# Questions at a Lysine-Rich Surface: A Binder Meets a YbaK/EbsC Family Protein

Begin with a single lysine on the target, set in a strand and surrounded by more lysines. What should a binder place against it? The target is a YbaK/EbsC family protein from Candidatus Jordarchaeia archaeon, and the binder is a minibinder of 91 residues.

Target sequence: MSGVKRIKKILENQNIPAEIIELNVKTATSEQAAVALGISTSQIAKSLLLVNESMKPFLVIAPGDKKVDKKRLAEITSSKKVNFADAKLIEEFTGFPMGGVPPFGHINELTTFIDQGLLKHEKVYASGGSDNSLMVIDPKVLIKVTKGRVVDVCI

Starting binder sequence: DDDDDDEDDTEFERAVKIILKRQFRIVERRLIALNIRLIQLQKDKNADSAIISEVEKLIDYLSKIQYAIIDKAAEYNLEYGPYGFAVSNVQ

That lysine is K46. Close to it lie the target's K66, K67, K70, K71 and K81, while V25, V35 and M98 offer greasier ground and D86 and D131 supply negative charge. The starting binder answers K46 with the acid E79, and lays two helices over the rest. It is the first parent sequence, the design each mutant is compared with until a better one replaces it. All structures and binding outcomes here are computed estimates, and only experiments could confirm them.

## The loops at the binder's two ends

Is Y83->E, in the binder's C-terminal loop, bad news for binding? Yes, predicted binding suffers badly, and the parent sequence stays. The contacts don't say why: Y83 touches nothing on the target dependably, and the model cannot place E83 with confidence. An acid near so many lysines might sound attractive, but charge alone evidently doesn't settle the matter.

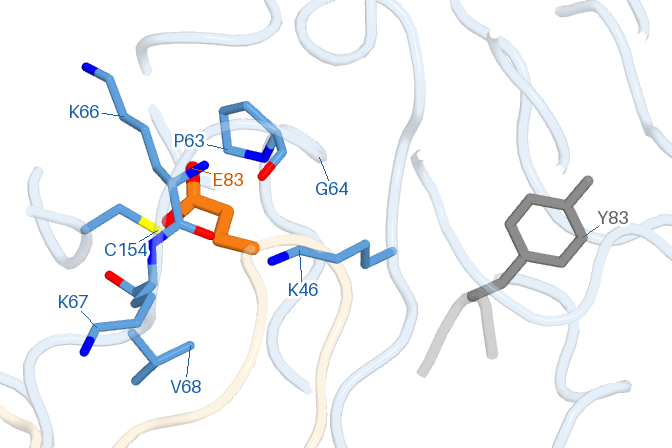
Close-up of Y83->E laid onto the parent's pose, with the old side chain gray, the new one orange, and target residues including K46, K66 and K67 blue. Each close-up shows one of several predicted models, with close polar atoms joined by dashes; the description keeps to bonds found in a majority of the models.

Is binding gained or reduced with D3->P + E79->K? Reduced, by the model's estimate, so the parent sequence is kept. P3, in the N-terminal loop, still rests on the target's I155 and adds K67. E79 had a salt bridge with K46, a hydrogen bond to the backbone of V68, and contact with L48, K67 and F84; K79 holds none of these reliably. Repulsion between lysines probably contributes, though the pair was tested together.

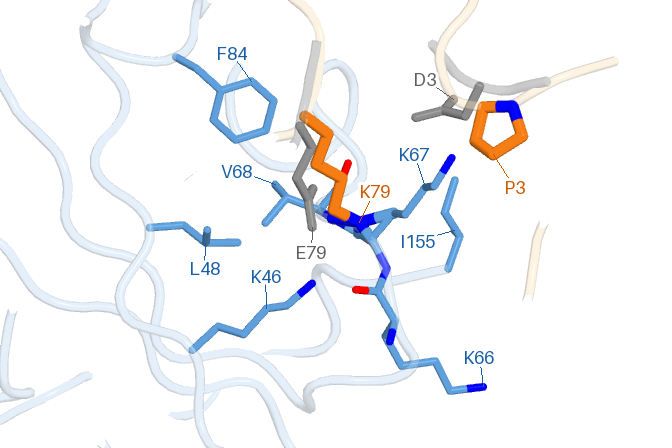
Close-up of E79->K and D3->P, with target residues including K46, K67, V68 and I155.

Weaker or stronger: the binder with D71->E + A86->M? Weaker, the prediction says, and the parent sequence remains. On helix 2, D71 hydrogen-bonds to the backbone of the target's A87 and touches A87 and M98, despite sitting near the like-charged D86. E71 keeps only A87. In the loop, A86 merely grazes K46, and M86 finds no lasting partner. Glutamate has the same charge but is longer, which may cost the hydrogen bond; the pair leaves each share unknown.

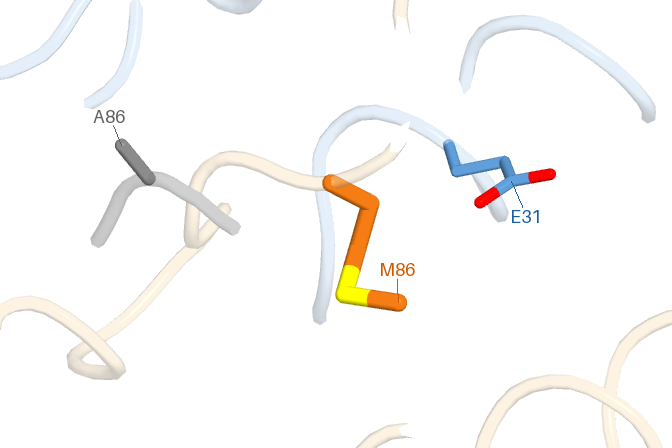
Close-up of A86->M, with the old binder laid onto the new pose and the target's E31 drawn.

## The helices, from V25 across to M98

Is N35->F + V87->Q bad news? Yes, binding is expected to suffer, and the parent sequence holds its place. On helix 1, N35 touches V25 and hydrogen-bonds to the backbone of the target's K26. F35 reaches more residues, namely V25, T27, Q32, V35 and A36, but in a different overall pose. V87 has no firm contact before or after its change to Q87. Phenylalanine's side chain cannot replace asparagine's hydrogen bond, a plausible part of the loss.

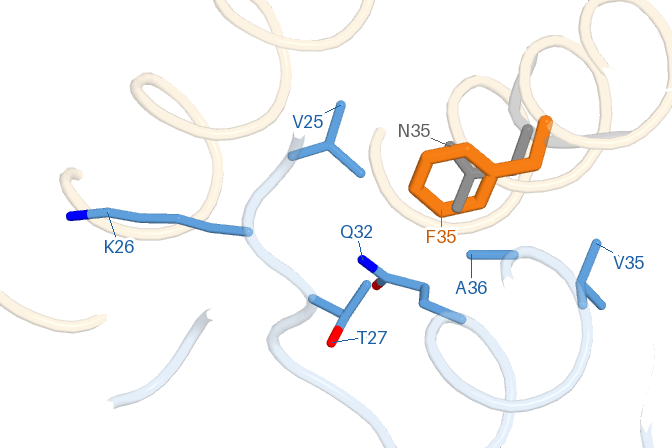
Close-up of N35->F, with the old binder laid onto the new pose and target residues including V25, K26 and V35.

Is binding gained or reduced with I70->M? Gained, according to the prediction, so this mutant becomes the parent sequence. Both side chains, on helix 2, lie against the target's M98. The binder moves a little in its seat, and D3 loses its firm contact with I155. The contact list alone doesn't explain the gain; methionine's longer, unbranched side chain may simply suit M98 better.

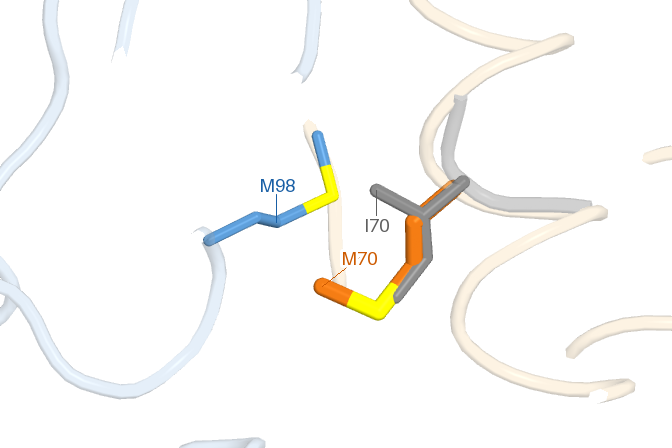
Close-up of I70->M beside the target's M98.

Weaker or stronger: the binder with Y67->N + L78->V? Much weaker, in the model's view, and the I70->M parent sequence stays. Y67, on helix 2, hydrogen-bonds to the target's D131 and lies against A28, M98 and D131. L78, in the loop that follows, only brushes F84. Neither replacement is placed confidently. Asparagine is smaller and has no aromatic ring, so it probably cannot fill tyrosine's role, though L78->V may share the blame.

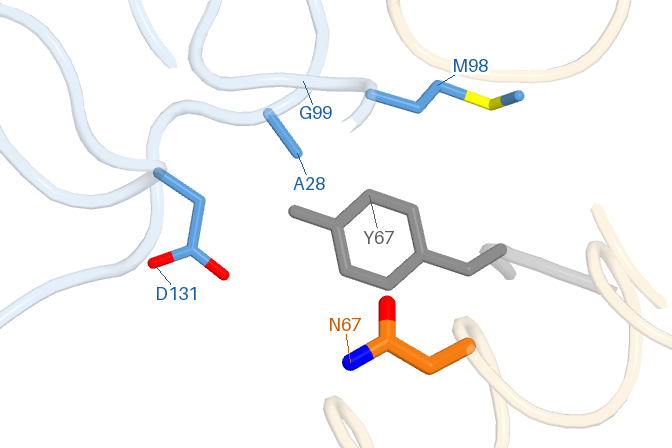
Close-up of Y67->N, with the target's A28, M98, G99 and D131.

Is D3->N + Q66->Y bad news for binding? Yes, very bad news by prediction, and the parent sequence is unchanged. D3 has only a light touch on I155, and N3 has no dependable contact. On helix 2, Q66 hydrogen-bonds to the target's Q32; Y66 gives that up and ends in a different pose, just grazing E53 and M55. Tyrosine's bulk may be hard to seat here, but the two mutations aren't separated.

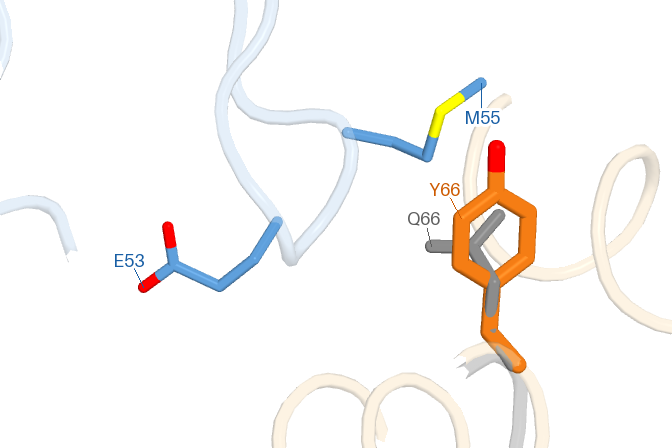
Close-up of Q66->Y, with the old binder laid onto the new pose and the target's E53 and M55.

Is binding gained or reduced with S63->N + M70->L? Sharply reduced, the computation suggests, so the parent sequence carries on. Both sit on helix 2. N63 makes a fuller contact with the target's K26 than S63 did, yet L70 only skims M98, where M70 had rested firmly. Over on helix 1, N35 loses its hydrogen bond to K26's backbone, I39 loses V25 and Q42 loses N24. Leucine's shorter reach may matter, but the pair can't prove it.

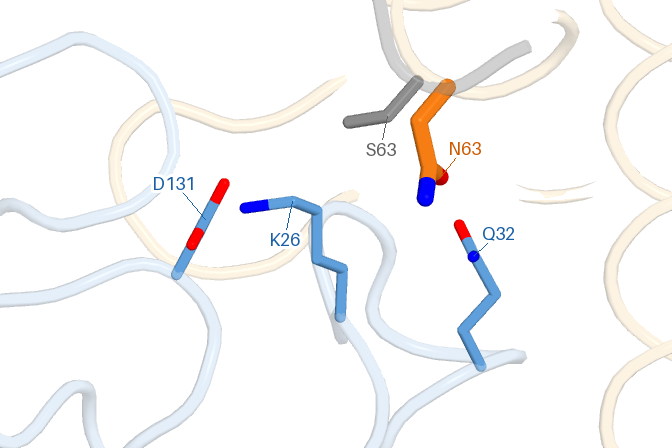
Close-up of S63->N, with the target's K26, Q32 and D131.

## Helix 1 and the loop by N83

Weaker or stronger: the binder with F24->T + F85->E? Neither; the predicted binding is about the same, and the parent sequence is retained. F24, on helix 1, leans on the target's T29, and T24 does not. F85, in the C-terminal loop, has no firm contact in this parent, nor does E85. As the pose adjusts, the binder's Y80 reaches T29 and P82 reaches E31, which may offset what F24 gave.

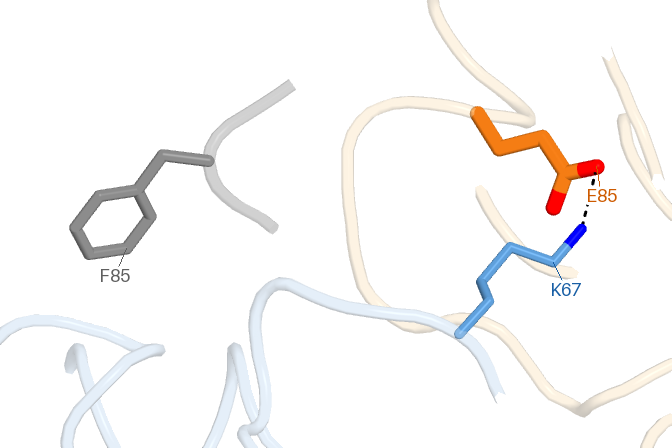
Close-up of F85->E, with the old binder laid onto the new pose and the target's K67.

Is I39->M + N77->H bad news? Yes, binding is predicted to fall, and the parent sequence survives. On helix 1, I39 sits against V25, whereas M39 turns up against A36. In the loop after helix 2, N77 touches K70 and N83, hydrogen-bonds to N83 and to the backbones of V82 and F84, and uses its own backbone to bond K70. H77 keeps only N83 contact and the bond to F84's backbone. D6 gains a salt bridge with K81, but D71 loses A87. Histidine's larger ring may fit N77's place poorly, though I39->M is also involved.

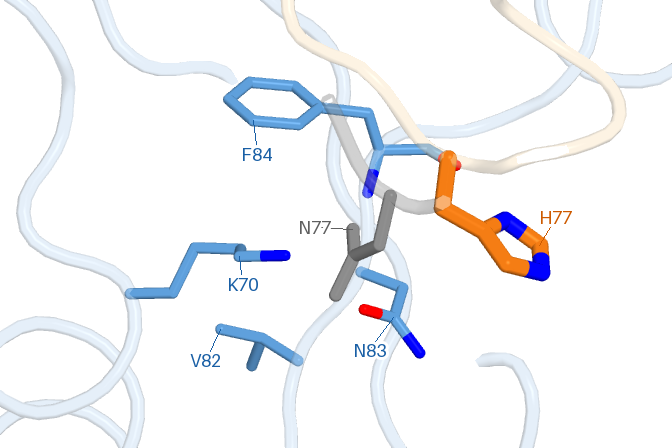
Close-up of N77->H, with the target's K70, V82, N83 and F84.

Is binding gained or reduced with Y67->W? Strongly reduced, on the model's reckoning, and the parent sequence stays put. This time the mutation stands alone. W67 touches A87 and M98 but loses A28 and the hydrogen bond to D131; the pose moves, and Q42 lets go of N24. Tryptophan is aromatic too, so a ring is apparently not enough: tyrosine's size and hydroxyl seem to matter.

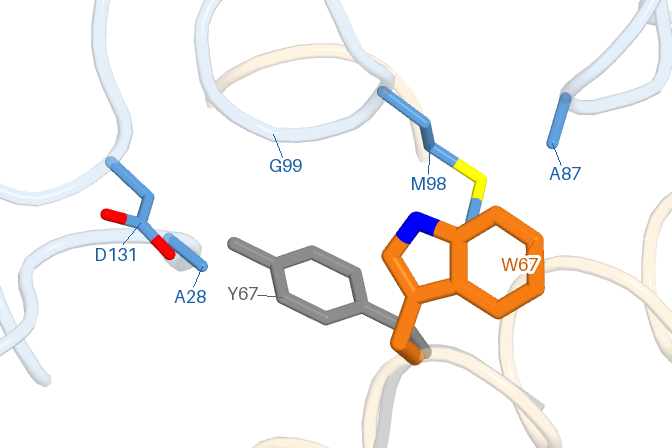
Close-up of Y67->W, with target residues including A28, M98 and D131.

Weaker or stronger: the binder with L31->F + N77->H? Far weaker, if the prediction holds, so the parent sequence continues. On helix 1, F31 makes a real contact with K26 and Q32, where L31 only brushed Q32. H77, however, hardly meets K70 and N83 and keeps none of N77's hydrogen bonds. New polar links, D6 to K81 and E28 to Q32, don't rescue the mutant, while Y67 loses its contact with A28. The larger ring at 77 is again a reasonable suspect, not an isolated cause.

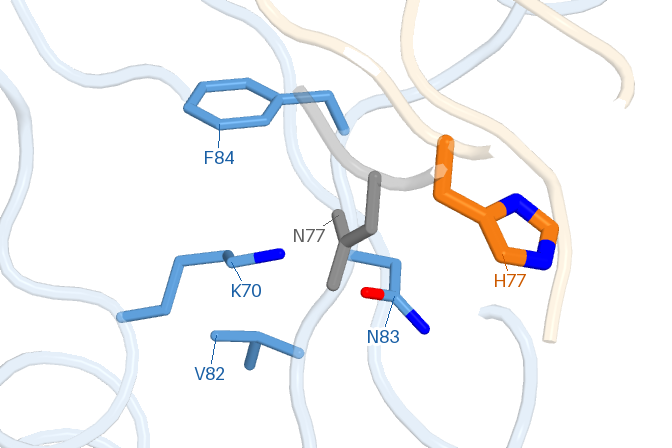
Close-up of N77->H in this mutant, with the target's K70, V82, N83 and F84.

## Around D86, K46 and K67

Is E75->R + Y83->A bad news for binding? No, good news: predicted binding rises, and this mutant becomes the parent sequence. On helix 2, E75 had no firm partner, while R75 lies against the target's D86, where opposite charges plausibly help. Neither Y83 nor A83 makes a steady contact. In the N-terminal loop, D3 regains I155, D6 pairs with K70 and E7 with K71. The two mutations share the credit.

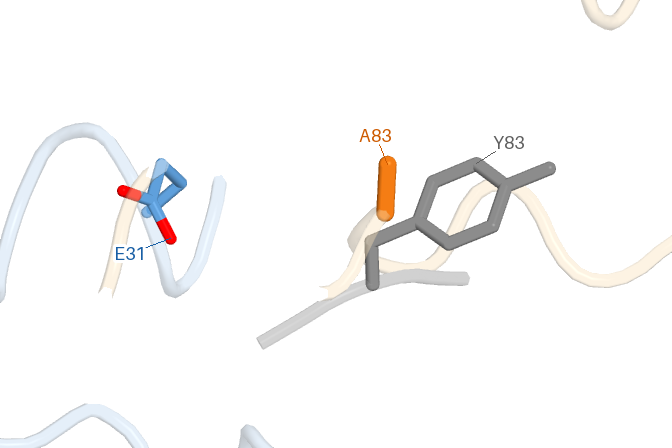
Close-up of Y83->A, with the target's E31.

Is binding gained or reduced with E79->Y? Heavily reduced, the model predicts, and the parent sequence is kept. Y79 still hydrogen-bonds to K46 and to the backbones of K66 and V68, and touches K67 and F84. But a neutral tyrosine cannot form glutamate's salt bridge with K46, a likely part of the cost. The pose moves as well, and D3, D4 and D6 lose I155, K67 and K70 in turn.

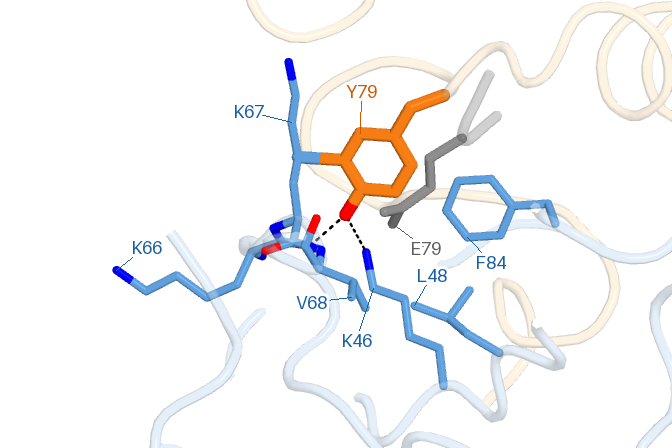
Close-up of E79->Y, with target residues including K46, K66, K67 and V68.

Weaker or stronger: the binder with D3->P + Q66->L? Stronger, by prediction, and it becomes the new parent sequence. P3 rests on K67 as well as I155. L66 gives up the hydrogen bond to Q32 and merely brushes T29 and Q32. G81 gains a backbone hydrogen bond to K67, even as K17 comes near the like-charged K70. Nonpolar proline may suit I155 better than an acid does, but Q66->L could equally be responsible.

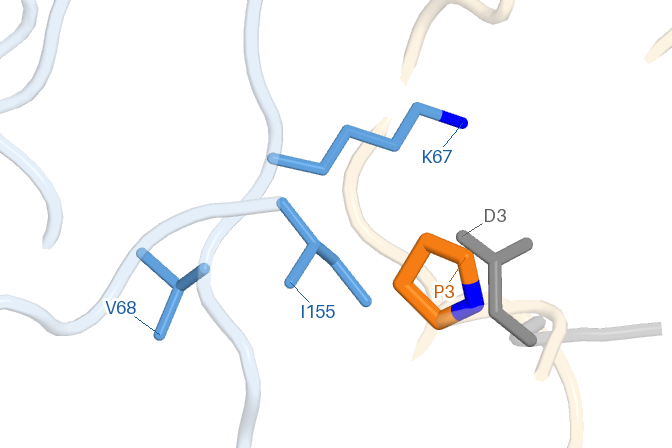
Close-up of D3->P, with the target's K67, V68 and I155.

Is V90->T, near the C-terminus, bad news? No, it's neutral news: predicted binding hardly changes, and the parent sequence stays. Neither V90 nor T90 has a firm contact with the target, which fits the quiet result.

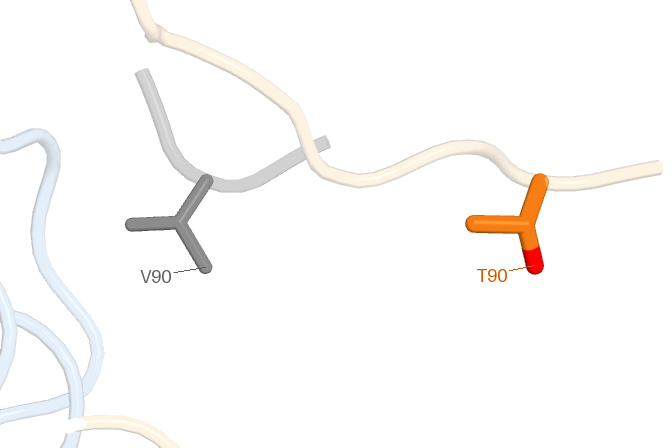
Close-up of V90->T, with the old binder laid onto the new pose and no target residue close enough to be drawn.

The best design overall is therefore the parent sequence carrying I70->M, E75->R, Y83->A, D3->P and Q66->L, with predicted binding far better than the start.

Final binder sequence: DDPDDDEDDTEFERAVKIILKRQFRIVERRLIALNIRLIQLQKDKNADSAIISEVEKLIDYLSKILYAIMDKAARYNLEYGPAGFAVSNVQ

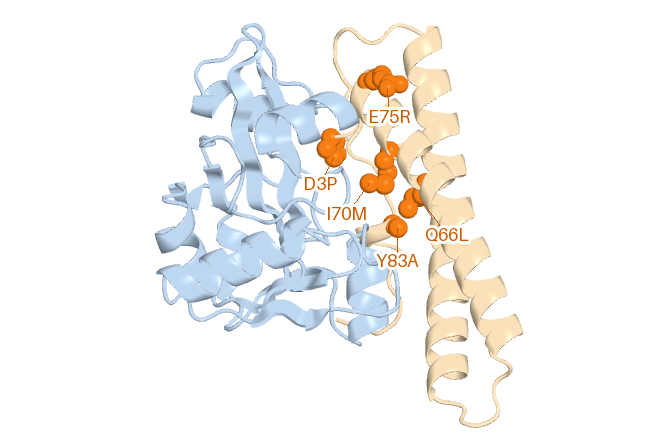
The whole final complex, with the target pale blue, the binder pale orange, and side chains that differ from the start shown as orange spheres.

## What this target wants from a binder

What do the predictions favor? Against the lysines, acids: E79 for K46, and in the final model D4 for K67, D6 for K70, E7 for K71 and D8 for K81. Position 79 looks least forgiving, since tyrosine alone fails there and lysine fails in a pair. Near D86 the charge reverses, and R75 belongs to a winning pair.

On helix 2, keep Y67 for A28 and D131, and a methionine at 70 for M98. On helix 1, small and medium side chains such as N35 and I39 suit V25. In the loop, N77 is worth keeping; histidine appears only in losing pairs.

Some lessons stay open. Position 66 does badly with tyrosine and well with leucine, but always alongside a change at position 3, where proline itself appears in one losing pair and one winning pair. At 83, avoid glutamate; alanine is acceptable in company with R75. The predictions caution against bulk or altered charge where a side chain already has a well-matched partner, and against counting contacts alone.